A minibinder against a low-complexity protein from Cyanophyceae

Target sequence: MTSLSPLDLDAIRDGQLLQLADRDLTGADLEEAQLSRADLSQSRLVGAILTGADLRHACLNRAVLSGVNGVGLQATGAIARGIWVGANLTQADFAEADLRGANFRGAILMGANLTRAMAIGAVLSGANLAGANLRGADLRGADLRGANLSQAQLQGADLSQADLAGASLTGANLEEVNGQGANLAGADFTNAYGLCANWLEARVTGVNQRGAIALDLPPEPPQP

Starting binder sequence: NPIDEYFELQDEIIEFKPSENEAIAKEAEEDPELREEADEAYKAINDAKDKFVDALTSGDEDEADEAMDEIIELFEELKEKYKKR

Co-folded model of the target and the binder:
């Protein structure tokens, strides 16, 4: 890990230094930094300030971004396969980002745009995705245990084989979701909308569907 | 490099999941007990990943190494469950 001088930090913010692989940017103030297409692979950004930063099409592969302040972060089309544990990504834009296997445990993603994100196997356990836009997202096999997906827009998302145990989906729009084989044990679908969703083989033990519309979950299997 | 090991193992674990592996999906569909055991194993693996990421964030190399060994061991145990069925 190579640390940066204060003069390097100014260059980074102004978009003059974009080759930033394997760098130590812990706690760096990169507010509104111009990092479009930057290479930040394997860099350490723990606790960095990335509020409003432009990371569109950047490479964050294997980066450690635990606890970053990424409010309004622009990461459309980024390769964002890193560690984002506990990051604040309120209203961040990850549309069409590559999030395969990315770790967002406990991250705040309220109102974030994850439209058509490629999030196969992503870890989102305990993440706050309230009001997030997940239309068309690929979440196959994702870990969403205990996630807050209240009011999320999930139309057309692929949640097949995802683990949603204990997740809140209250008021979520699940129209045309592929939920085949998903684990929904203990999930809360209060007031969710599920027209044309596919829940074949989903596990539904203890699911709350009060007020749900067109959810059409399979029956709970008989208890011994 | 422990970060590289973590992500390489993560990729292997993803490719092993029913969502990405037709043979595993078929076995899980045909054997509900195996499916439940696998779910518990994936939960344990994810808990160990949590320990690794926390140790990595705090800079505790010994704890990170221990957590990595745990992830590896749990994934091998998961693979053995499918081989025995």
């Amino acid at each position: 890990m190579t640390s940066l001088s204060p003069l390097d930090l100014d260059a980074i913010r102004d978009g003059q230094l974009l080759q930033l692989a394997d760098r130590d940017l812990t706690g760096a103030d990169l507010e509104e930094a111009q990092l479009s297409r930057a290479d930040l692979s394997q860099s350490r950004l723990v606790g960095a300030i990335l509020t409003g930063a432009d990371l569109r099409h950047a490479c964050l592969n294997r980066a450690v971004l635990s606890g970053v302040n990424g409010v309004g972060l622009q990461a459309t089309g980024a390769i964002a396969r890193g560690i984002w544990v506990g990051a604040n990504l309120t209203q961040a834009d990850f549309a069409e980002a590559d999030l395969r296997g990315a770790n967002f445990r406990g991250a705040i993603l309220m109102g974030a745009n994850l439209t058509r994100a490629m999030a196969i196997g992503a870890v989102l356990s305990g993440a706050n995705l309230a009001g997030a836009n997940l239309r068309g997202a690929d979440l196959r096999g994702a870990d969403l245990r205990g996630a807050n997906l209240s009011q999320a827009q999930l139309q057309g998302a692929d949640l097949s084989q995802a683990d949603l145990a204990g997740a809140s989906l209250t008021g979520a729009n699940l129209e045309e979701v592929n939920g085949q084989g998903a684990n929904l044990a203990g999930a809360d679908f209060t007031n969710a909308y599920g027209l044309c969703a596919n829940w074949l083989e989903a596990r539904v033990t203890g699911v709350n569907q009060r007020g749900a519309i067109a959810l059409d979950l399979p029956p709970e299997p008989p208890q011994p | 490099n422990p970060i590289d090991e973590y992500f390489e193992l993560q990729d292997e674990i993803i490719e092993f999941k029913p969502s990405e592996n037709e043979a595993i999906a078929k076995e899980a569909e045909e054997d509900p007990e195996l499916r439940e055991e696998a779910d518990e194993a994936y939960k344990a693996i994810n808990d160990a990943k949590d320990k690794f990421v926390d140790a990595l964030t705090s800079g505790d190399e010994d704890e990170a190494d221990e957590a990595m060994d745990e992830i590896i061991e749990l994934f091998e145990e998961l693979k053995e469950k499918y081989k025995k069925r």

All structures and outcomes here are computed predictions of the interface, and none was measured in a laboratory.

Trial 1. L56→V shortened a binder side chain in helix 3, where the leucine's backbone hydrogen-bonded to target R44. The variant was predicted to bind better and became the parent. Valine kept that bond and settled against target V64, so its compact, branched shape probably suited this nonpolar spot. Other contacts shifted too, with binder V53 reaching target N103 and binder Q10 easing away from target G101.

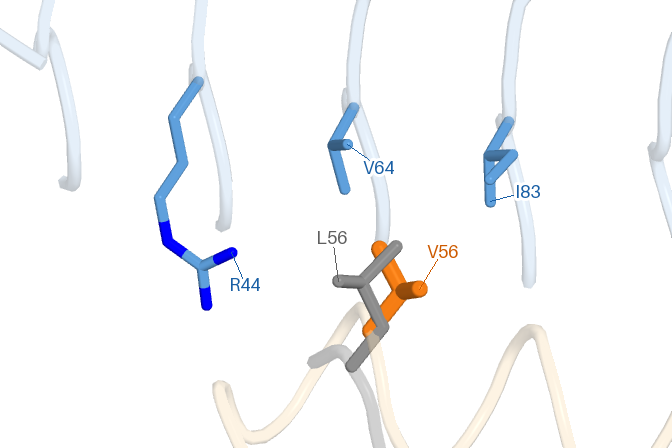
L56→V beside target R44, V64 and I83, with the old side chain gray, the new one orange and target residues blue. Here and below, any dashes link polar atoms that lie close in one sampled model; the discussion ignores those that don't recur across predictions.

Trial 2. R35→L replaced a helix 3 arginine that lay against target R203 despite their like charges. Predicted binding was about the same, and the parent stayed. Leucine only grazed R203, so any relief from repulsion may have been offset by lost packing.

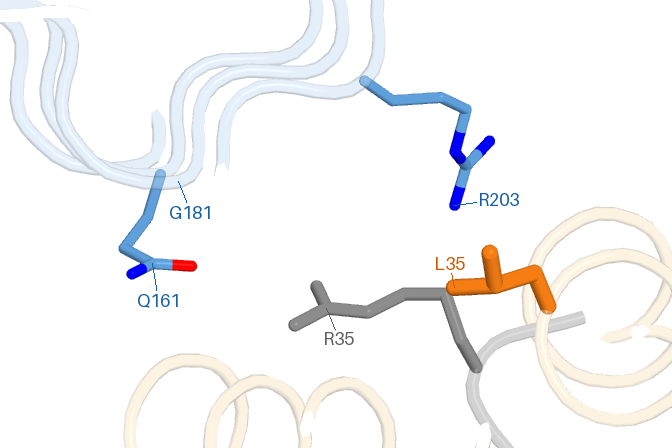
R35→L with target Q161, G181 and R203.

Trial 3. E63→K reversed a charge in helix 4, at a position without steady target contact. No change in affinity was expected, and the substitution was dropped. Lysine also stayed clear of the target, which probably explains the indifference.

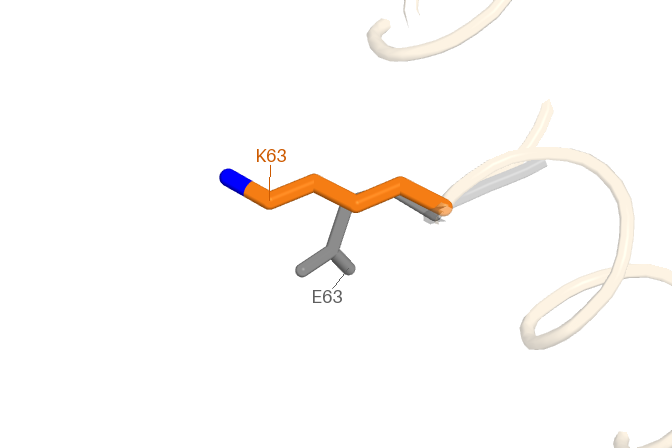
E63→K, with no target residue near enough to draw.

Trial 4. F7→A removed a helix 1 ring that rested on target R62, R81, G82 and I83. The variant was predicted to bind far worse and could not be placed on the target with confidence. The ring likely anchored the binder by covering the exposed glycine and the nonpolar parts of the surrounding side chains, a surface too broad for a methyl group.

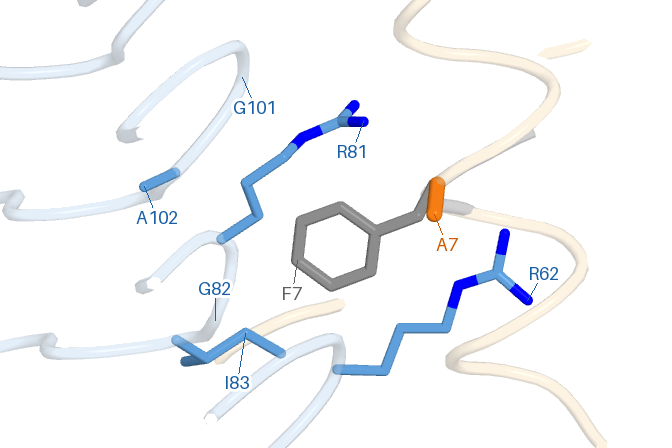
F7→A laid onto the parent's pose, with target R62, R81, G82 and I83.

Trial 5. I3→V + E29→R altered helices 1 and 2. I3 had leaned on target R62, while E29 had sat near the like-charged target E201. The pair was expected to enhance affinity and was carried forward in the new parent. V3 still met R62, and R29 now lay against E201. Binder D4 gained a hydrogen bond to target Q42, and binder E8 and D11 gained salt bridges to target R62 and R100, respectively. Removing the repulsion may have helped, as may a closer seating of helix 1, but neither substitution was tested alone.

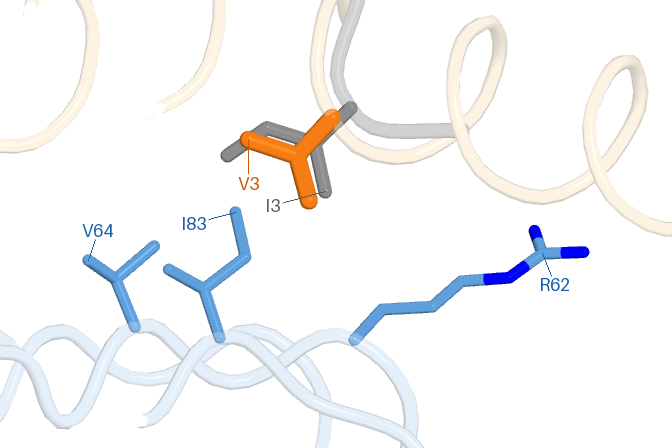
I3→V with target R62, V64 and I83.

Trial 6. A25→N + D50→E paired a helix 2 position lacking steady contact with a helix 3 aspartate that held target R105 through packing, a salt bridge and a backbone hydrogen bond. This design was predicted to bind worse than the parent. E50 retained only the packing, N25 brushed target Q161, and binder D11 and I14 lost hold of target R100. The longer acid may have fitted R105 poorly, but the asparagine could equally have been responsible.

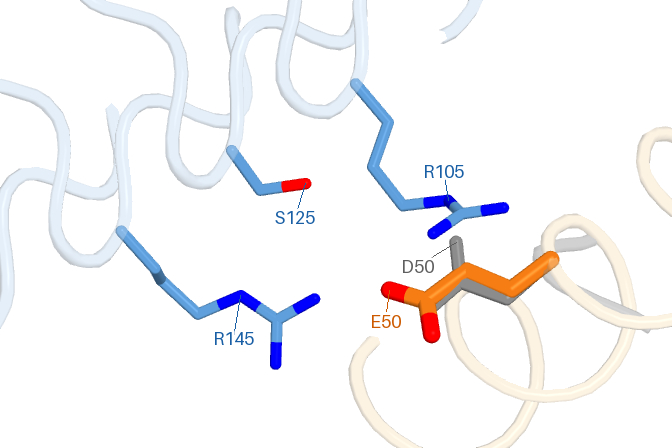
D50→E with target R105, S125 and R145.

Trial 7. S19→D put an acid in the loop after helix 1, where serine touched target R140 and Q161. The substitution was expected to reduce affinity and was not kept. Aspartate stayed against Q161 but left R140 rather than pairing with it. Binder K17 lost its hydrogen bond to the backbone of target G141, and the D11 salt bridge to target R100 disappeared. A second acid beside binder E20 may have unsettled the loop.

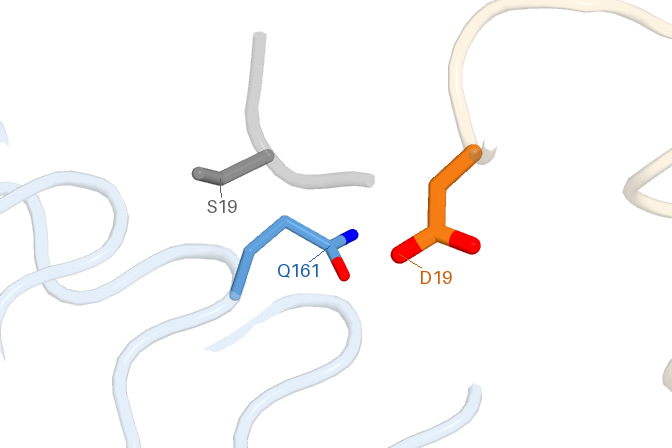
S19→D near target Q161, with the parent laid onto the new pose.

Trial 8. D47→Q neutralized a helix 3 residue that only skimmed target R145. The variant was predicted to bind about as well as the parent, which was retained. Glutamine made no steady contact, suggesting that the original fringe contact contributed little.

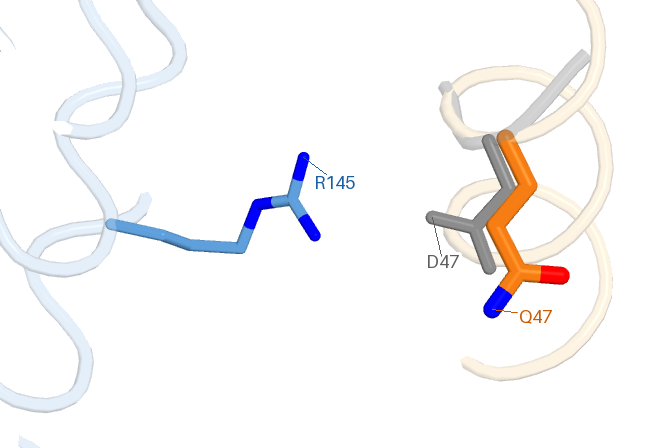
D47→Q with target R145.

Trial 9. E36→L removed a helix 3 acid that formed a salt bridge with target R203. Expected affinity hardly moved, so the parent stood. Leucine made only glancing contact with R203, and binder K43 came near the like-charged target R145. Binder D39 also paired with R203, which may have made E36 dispensable.

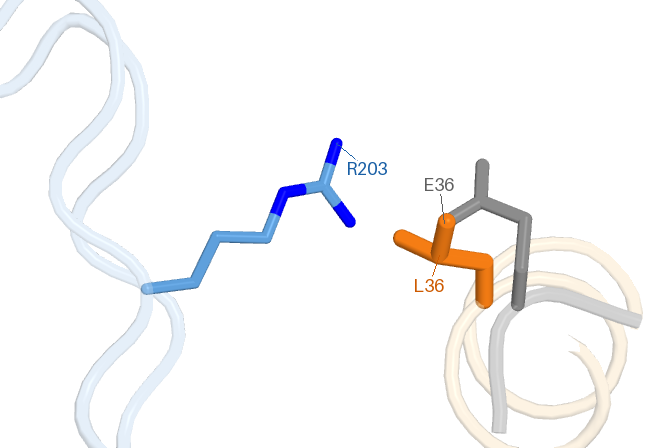
E36→L with target R203.

Trial 10. E8→D shortened the helix 1 acid paired with target R62. Binding was predicted to be essentially unchanged, and the parent kept E8. Aspartate preserved the salt bridge, probably because the flexible arginine could accommodate either length.

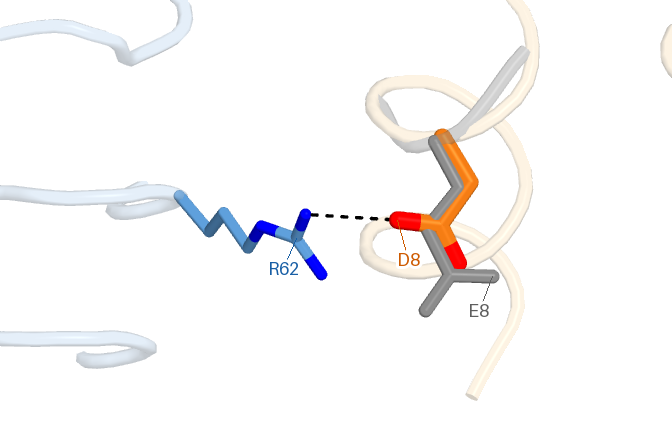
E8→D with target R62.

Trial 11. N21→A + A25→N changed the loop before helix 2 and the helix itself, where neither residue steadily touched the target. Together they were expected to reduce affinity, and they were discarded. The new residues made no steady contact either, yet the binder's E8 and D11 salt bridges to target R62 and R100 were lost, as was the contact of binder S19 with target R140. Local contacts did not explain this. Asparagine favors helices less than alanine and was also present at position 25 in trial 6, so an indirect effect on binder shape was plausible but unproven.

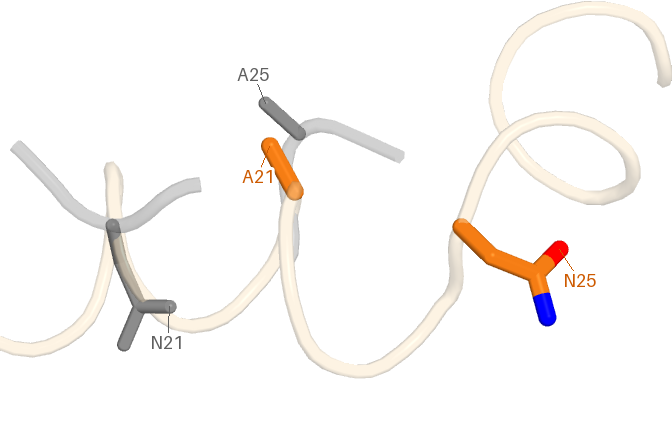
N21→A + A25→N, with the parent laid onto the new pose and no target residue near enough to draw.

Trial 12. R85→N changed the binder's last residue, which had no steady target contact. Predicted affinity stayed level, and the substitution was not adopted. Asparagine likewise remained off the interface, so this terminal charge probably mattered little.

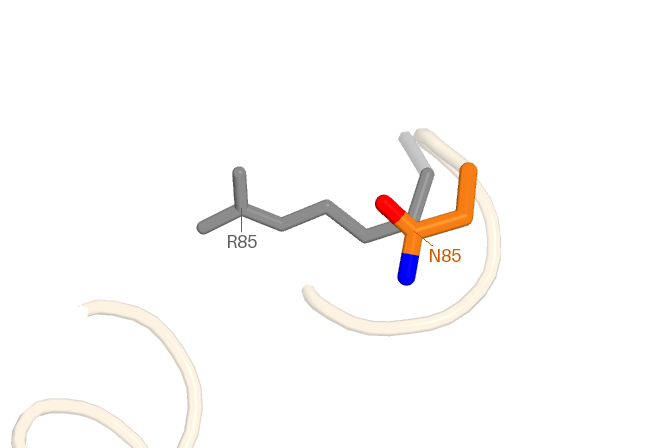
R85→N, with no target residue near enough to draw.

Trial 13. E36→A + D50→G removed helix 3 acids that formed salt bridges with target R203 and R105, respectively. The variant was predicted to bind much like the parent and did not replace it. A36 lost contact, but G50 kept the backbone hydrogen bond to R105, while binder K43, N46 and V53 gained packing against target R145, D143 and N103. These gains may have compensated, and binder D39 and D54 remained available to the arginines. The D50 salt bridge was apparently not essential.

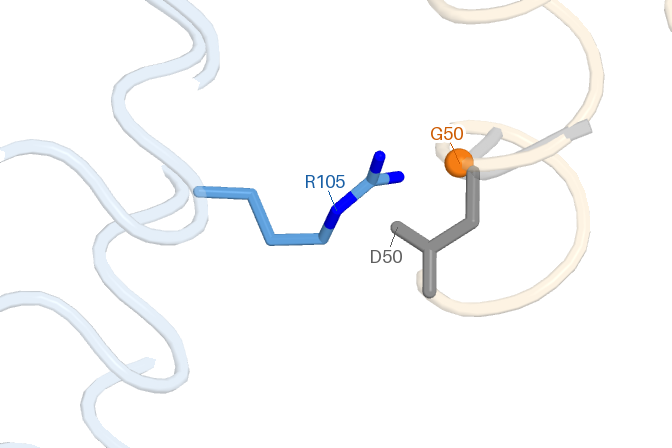
D50→G with target R105.

Trial 14. F7→A + K43→R combined removal of the ring over target R62, R81, G82 and I83 with a change to a helix 3 lysine that just reached target R145. The pair was expected to reduce affinity sharply and was set aside. A7 touched only R62, and binder D4 and E8 lost their bonds to target Q42 and R62. R43 lay against R145 and formed a salt bridge with target D163, though it also approached the positive R203. Given trial 4, the missing ring was the likely cause, and the new salt bridge did not make up for it.

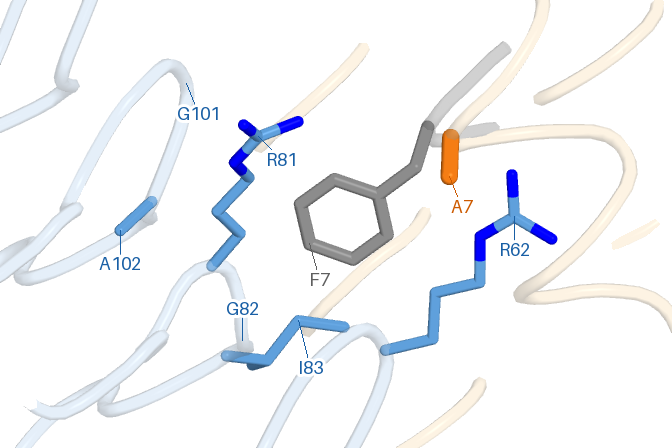
F7→A with target R62, R81, G82 and I83.

Trial 15. N1→S + F7→Y changed the binder's first residue, which lightly touched target Q42, and added a hydroxyl to the ring covering target R62, R81, G82 and I83. This design was predicted to bind far worse, leaving the parent in place. S1 had no steady contact. Y7 kept the ring's partners and added a hydrogen bond to the G82 backbone, but binder D4, E8 and D11 lost their bonds to target Q42, R62 and R100. Accommodating the hydroxyl may have displaced helix 1, although a contribution from S1 could not be excluded.

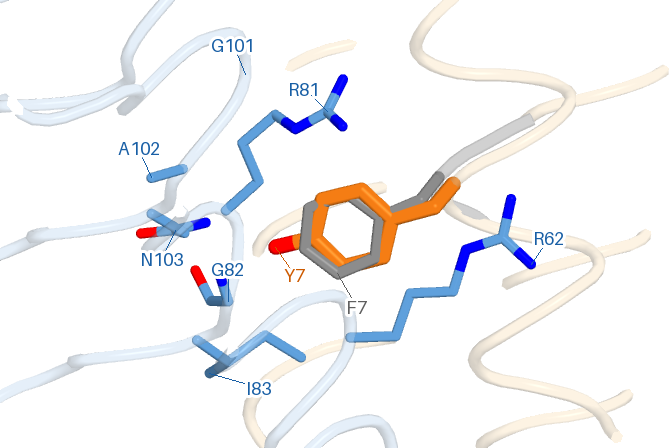
F7→Y with target R62, R81, G82, I83 and N103.

Trial 16. K49→P + D50→A changed adjacent helix 3 residues, of which K49 grazed target V123 and D50 gripped target R105. A large drop in affinity was predicted, and the pair was rejected. P49 and A50 made only faint contact with target N103 and R105. Binder N21 gained a hydrogen bond to target Q161, but the E8 and D11 salt bridges to target R62 and R100 were lost. Since glycine at position 50 was tolerated in trial 13, the likelier cause was proline distorting the helix, though it was not tested alone.

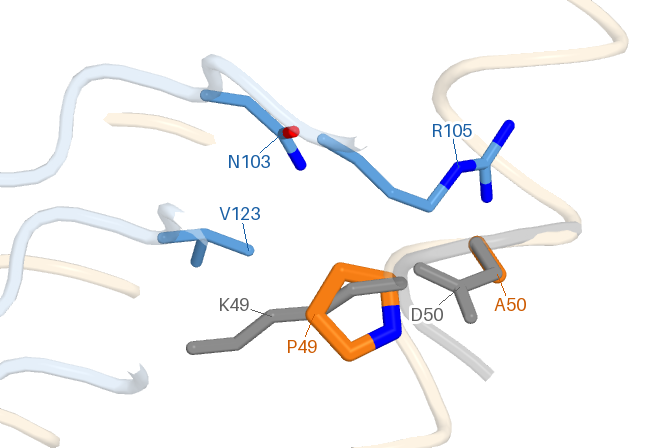
K49→P + D50→A with target N103, R105 and V123.

The best design was the parent from trial 5, carrying I3→V + E29→R + L56→V. It was predicted to bind far better than the starting binder, with a confidently modelled interface.

Final binder sequence: NPVDEYFELQDEIIEFKPSENEAIAKEAREDPELREEADEAYKAINDAKDKFVDAVTSGDEDEADEAMDEIIELFEELKEKYKKR

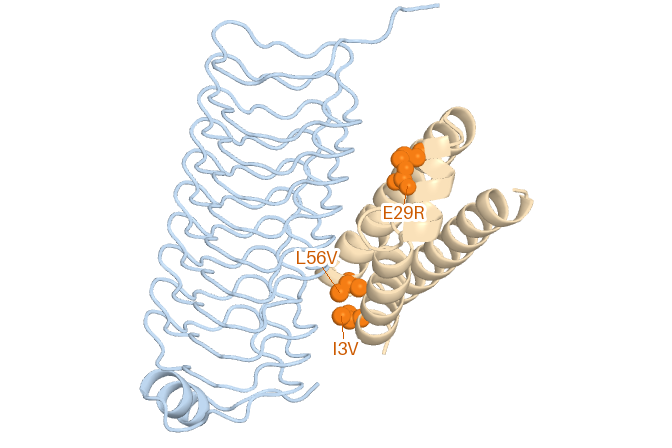
The final complex, with the target pale blue, the binder pale orange and side chains that differ from the start as orange spheres.

Against this target, the predictions favored phenylalanine at binder position 7, over target R62, R81, G82 and I83, and valine at 56, against target V64. Valine at 3 and arginine at 29, facing target E201, were favored as a pair. Helix 1 acids at 4, 8 and 11 met target R62, R81 and R100, and the D11 bridge to R100 was missing from most designs predicted to bind worse. Either acid served at 8, while serine was preferred to aspartate at 19. Along helix 3, D39, N46, V53, D54 and T57 made contacts that were never tested by substitution, whereas positions 35, 36, 47 and 50 tolerated some changes. The predictions argued against shrinking the ring at 7 and, less conclusively because they came in pairs, against tyrosine there, asparagine at 25, proline at 49 and glutamate at 50.